# Side-chain replacements in a minibinder against bacterial thioredoxin

Bacterial thioredoxin, the target: MSNTVKVTDDTFKAEVLESDVPVIVDFWATWCGPCLQIAPILEELAGEYAGKVKIAKLDSDENPAITAAYGVVSIPTLNFYSGGELVKSIVGGRPKRILVEEIDALLS

Starting minibinder: EDEFEGVDLEFLKLIARQQQRALEILNEEMQRFEERREGGDDDDDRDYDEYEYRELERRMRRLFRQRIRLIRLIRRRRRRRRRR

All structures and outcomes described here were computed, with each effect judged from the predicted interface rather than measured.

## The binder's helices and N-terminal loop

The first trial, E55R/R59E, was expected to reduce affinity relative to the starting design, which served as the initial reference. It swapped opposite charges on binder helix 2. Neither design could be placed reliably on the target, so no contact explained the loss.

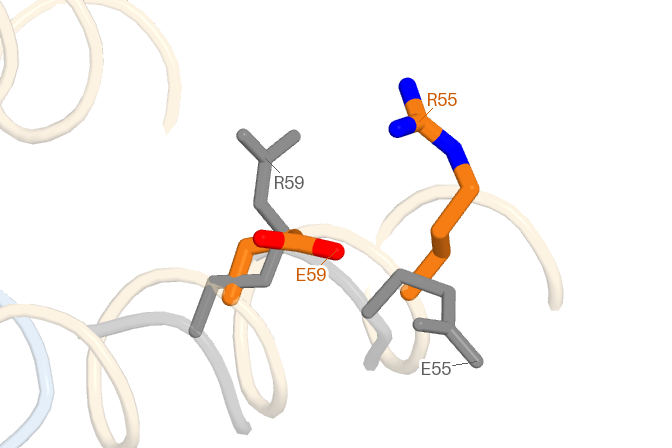
E55R/R59E, with the old binder overlaid on the new pose, old side chains gray, new ones orange and no target residue (blue in other close-ups) near enough to draw. Only one of the repeated predictions is pictured each time, with dashes for its possible hydrogen bonds; the text counts only contacts that most of the models share.

L14S/I25V was also expected to weaken binding. Both replacements shrank hydrophobic side chains on helix 1, but the binding mode remained uncertain and the cause unresolved.

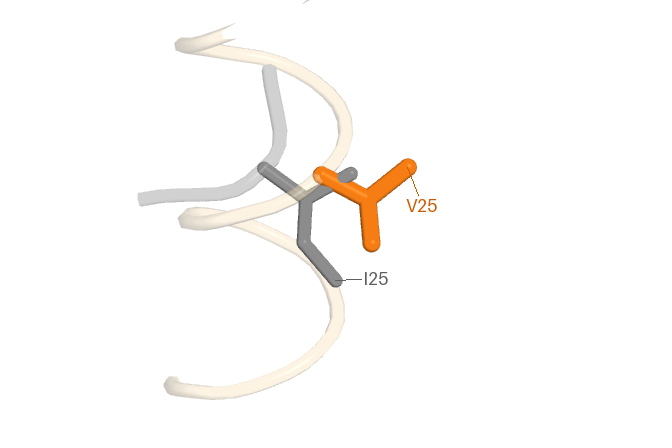
I25V, with the old binder overlaid on the new pose and no target residue near enough to draw.

With E52I, predicted affinity was essentially unchanged. The isoleucine on helix 2 only grazed target V91 and R94, apparently too little contact to matter.

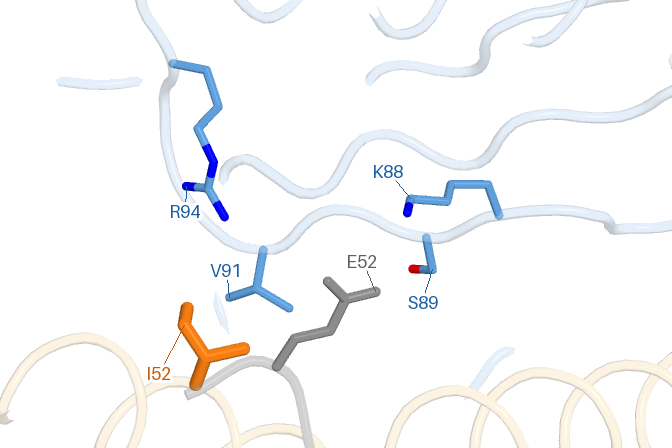
E52I with target K88, S89, V91 and R94.

E3P/Q18E likewise left expected affinity about the same. In this variant, P3 in the binder's N-terminal loop rested against target P64 and A68, while E18 on helix 1 met target L17 and Y70 and hydrogen-bonded to the tyrosine. The contacts did not explain the lack of benefit.

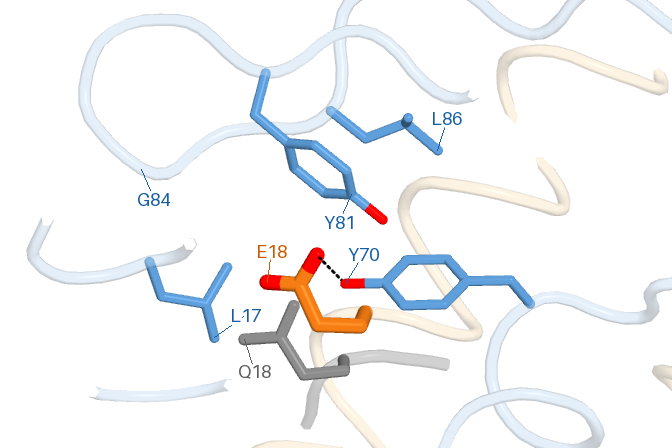
Q18E with target L17, Y70, Y81, G84 and L86.

No appreciable change was predicted for E52D/R58M, which shortened an acid and removed a positive charge on helix 2. As with the starting design, no dependable placement emerged.

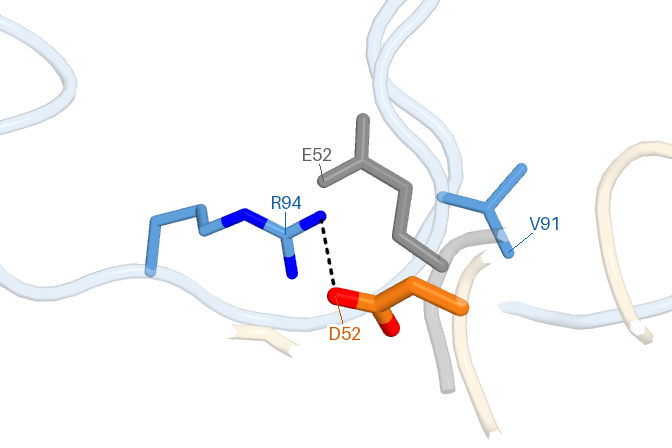
E52D with target V91 and R94, the old binder overlaid on the new pose.

E3P/E29Q was expected to enhance affinity, and it became the reference. The binder now had a defined position, with P3 against target P64 and A68 and Q29, on helix 1, hydrogen-bonded to the backbone of target S89. Unlike glutamate, glutamine can donate a hydrogen bond to a backbone carbonyl, which may have helped. Neither replacement was tested alone, however, and E3P had brought no gain when paired with Q18E.

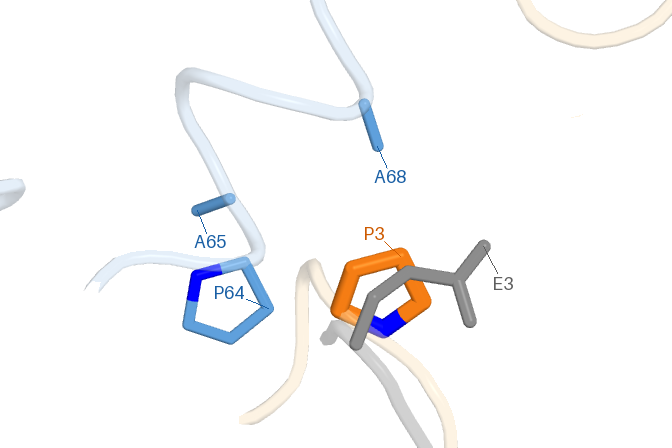
E3P with target P64, A65 and A68.

## The target's helical surface and neighboring strand

R62Q made little difference to expected affinity. On helix 2, glutamine lay against target G71 and V73 as arginine had, suggesting that this contact did not require a charge. Binder R58 also reached target V73 and binder R59 bonded to the target G71 backbone, without net benefit.

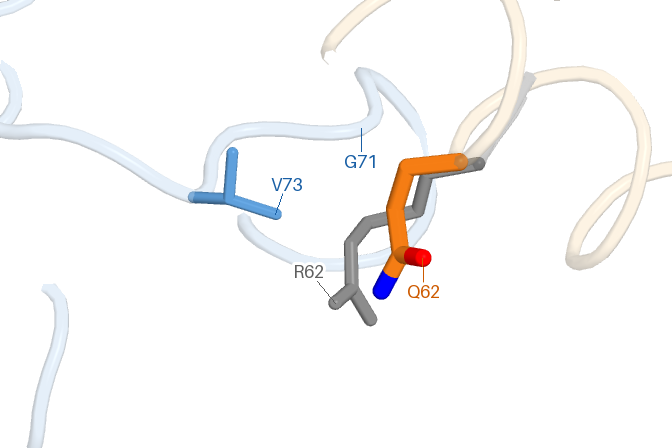
R62Q with target G71 and V73.

A reduction in affinity was predicted for I15E. The isoleucine on helix 1 had rested on target A69, and with glutamate the binder lost its well-defined placement. A carboxylate was probably too costly to shield from water against this nonpolar surface.

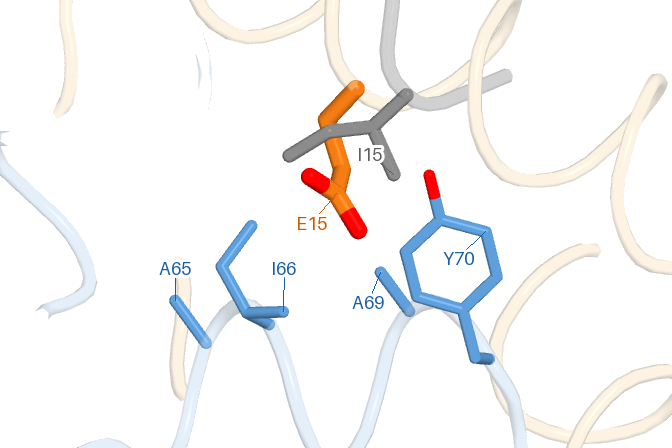
I15E with target A65, I66, A69 and Y70, the variant overlaid on the earlier design's pose.

I25V, this time alone, was expected to enhance affinity and was carried forward. Valine kept the isoleucine's contacts with target V87 and K88 and added L86, perhaps because the smaller side chain let helix 1 sit closer to this strand. Elsewhere, binder R59 gained contact with target V73, while binder Q19 lost a hydrogen bond to the target A69 backbone. The result cast suspicion on L14S for the earlier loss, although the background differed.

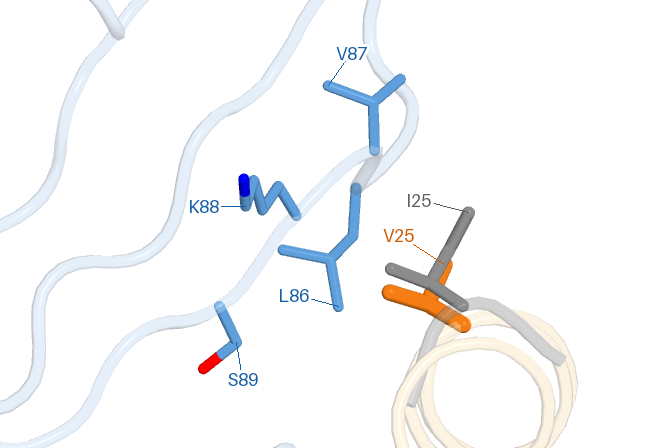
I25V with target L86, V87, K88 and S89.

## Contacts around the target's loops and A69

E52P/R58K was expected to lower affinity. Binder E52 had formed a salt bridge with target R94, and binder R58 had brushed target V73 and S74, whereas neither new residue held a persistent contact. Binder R59 also lost target V73, and binder R62 lost target G71. The missing salt bridge or a proline-induced distortion of helix 2 could have contributed, but their effects could not be separated from that of the lysine.

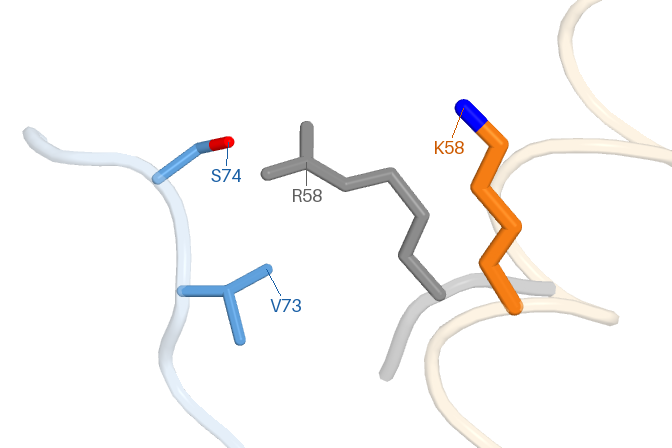
R58K with target V73 and S74.

For Q19N, the expected enhancement of affinity was large, and the variant became the reference. Glutamine on helix 1 had simply leaned on target A69, whereas asparagine, one methylene shorter, hydrogen-bonded to its backbone. Binder F4 also came against target A69, and binder A22 against target Y70. Since glutamine had made a similar bond in an earlier reference, the gain probably reflected a closer overall fit as well as the bond itself.

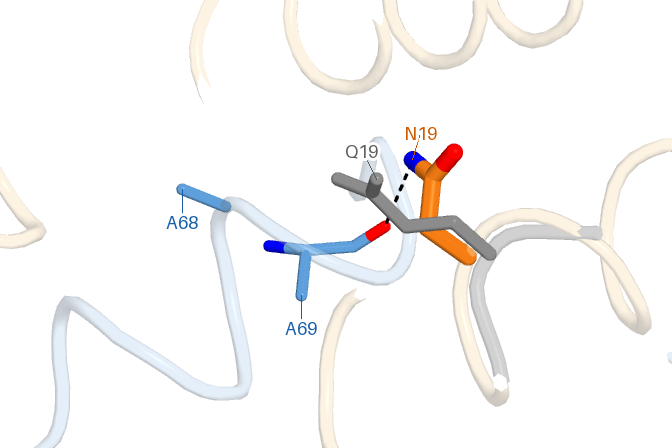
Q19N with target A68 and A69.

L14K/L63I was expected to reduce affinity sharply. Binder L14 had lain against target K13 and L17, but lysine lost L17 and brought its positive charge close to that of K13. On helix 2, isoleucine kept the leucine's contact with target Y70 but not G71, and binder E55 lost target V91. Charge repulsion was a plausible cause, although the poorer fit at position 63 may have shared responsibility. Lost hydrophobic contact at position 14 would also be consistent with the earlier L14S/I25V result.

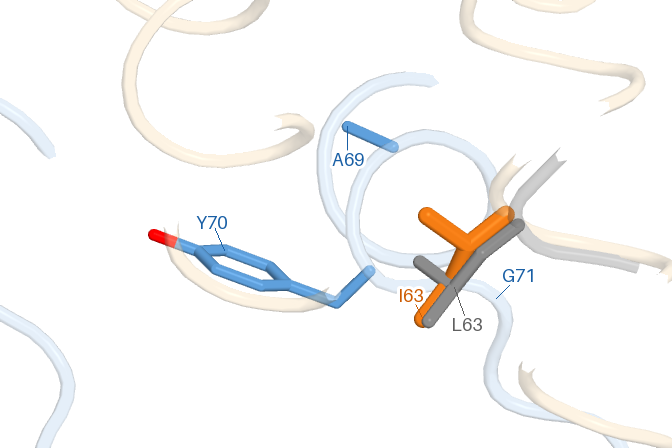
L63I with target A69, Y70 and G71.

I15L/R59M was expected to enhance affinity, and both replacements were retained. Where isoleucine had met only target A69, leucine also reached A65 and I66, a nonpolar patch in keeping with the poor showing of glutamate here. Binder R59 had hydrogen-bonded to target S89 and rested on V91, while methionine made only light contacts with target Y70, G71, V73, T77, N79, S89 and V91. Binder Q29 additionally met target K88. Broader coverage by the leucine offered a likely explanation, but neither replacement was isolated.

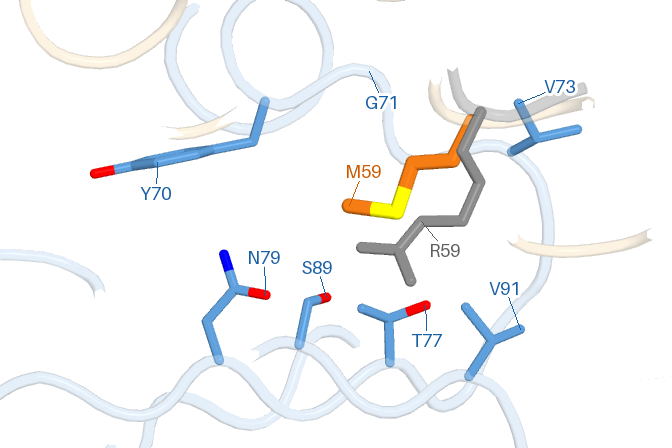
R59M with target Y70, G71, V73, T77, N79, S89 and V91.

## Target A68, the strand and Y70

Predicted affinity held steady with Q66N. On helix 2, glutamine's contact with target A68 gave way to a hydrogen bond from asparagine to the A68 backbone, while binder R58 gained target V73 and binder M59 settled against target G71. The shortening that had helped at position 19 thus brought no benefit here, for reasons the contacts did not reveal.

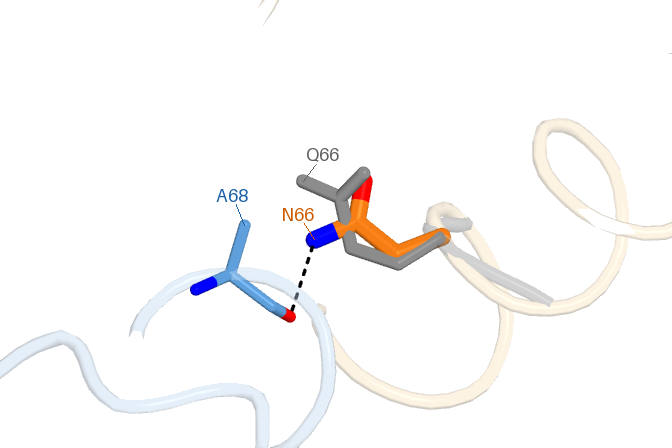
Q66N with target A68.

Q66N/I68R was similarly expected to leave affinity unaltered. It reproduced the contact changes of Q66N alone, and binder position 68 made no lasting target contact as either isoleucine or arginine, which probably explained its tolerance of a charge.

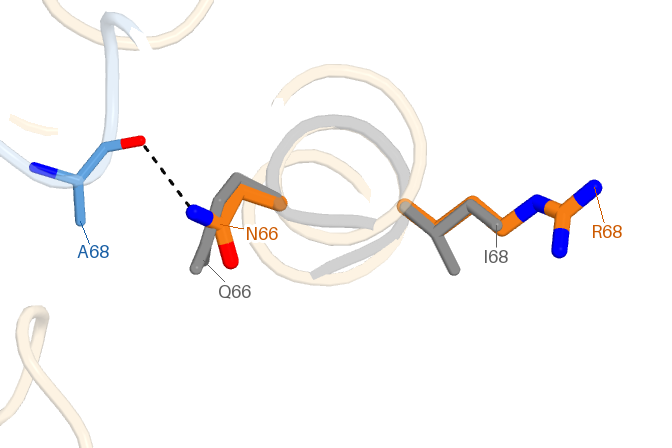
Q66N/I68R with target A68.

V25F was expected to reduce affinity. Phenylalanine met the same target residues as valine, L86, V87 and K88, but binder R21 lost both its side-chain contact and its backbone hydrogen bond with target L86, and binder Q29 lost target K88. The bulky ring probably held helix 1 away from the strand, consistent with valine's earlier advantage over isoleucine.

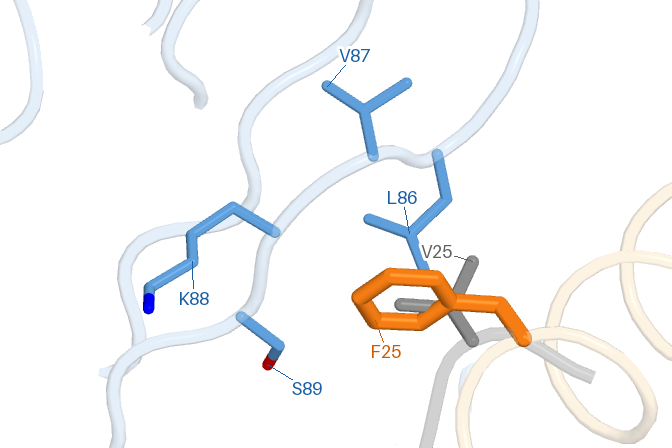
V25F with target L86, V87, K88 and S89.

On its own, Q18E produced no meaningful shift in expected affinity, and the reference was kept. Glutamate is nearly the same shape as glutamine, and it preserved the contacts with target L17 and Y70, including the hydrogen bond to the tyrosine.

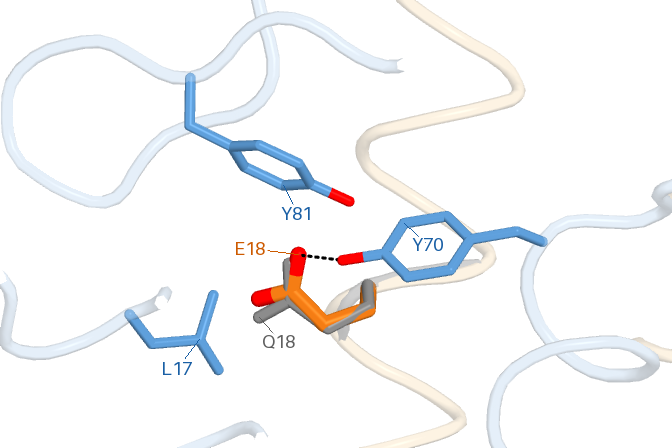
Q18E with target L17, Y70 and Y81.

## What the target asks of a binder

The best design carried E3P/I15L/Q19N/I25V/E29Q/R59M. Its interface was modelled with confidence, and its expected affinity was far higher than that of the starting design.

Final sequence: EDPFEGVDLEFLKLLARQNQRALEVLNEQMQRFEERREGGDDDDDRDYDEYEYRELERMMRRLFRQRIRLIRLIRRRRRRRRRR

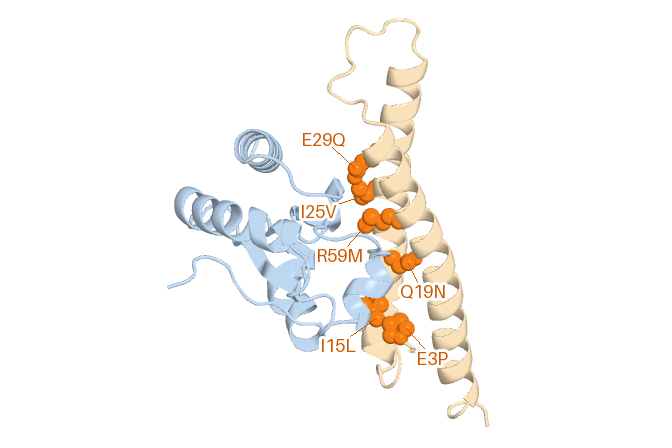
The final complex, with the target pale blue, the binder pale orange and side chains that differ from the start shown as orange spheres.

The predictions favored nonpolar cover over the target's P64 to A69 stretch, supplied by binder P3, F4 and L15, with binder F11 against target D9 and I66 and binder L14 against target K13 and L17. The clearest single preference was for asparagine at position 19, bonded to the target A69 backbone. Beside target Y70, the binder placed a small A22 and a hydrogen-bonding glutamine or glutamate at position 18. Along the target strand, a compact valine was preferred at position 25, flanked by binder R21, which paired with target E85 and the L86 backbone, and binder Q29, which bonded to the target S89 backbone.

On helix 2, the favored design kept E52 opposite target R94, E55 and R58 bonded to target S74, and L63 against target Y70 and G71. Methionine was accommodated at position 59, and positions 62, 66 and 68 tolerated the replacements tried. The predictions argued against an acid at position 15 and a bulky ring at position 25. Less conclusively, because these were tested only in pairs, they disfavored lysine or serine at position 14, proline at 52 with lysine at 58, and isoleucine at 63.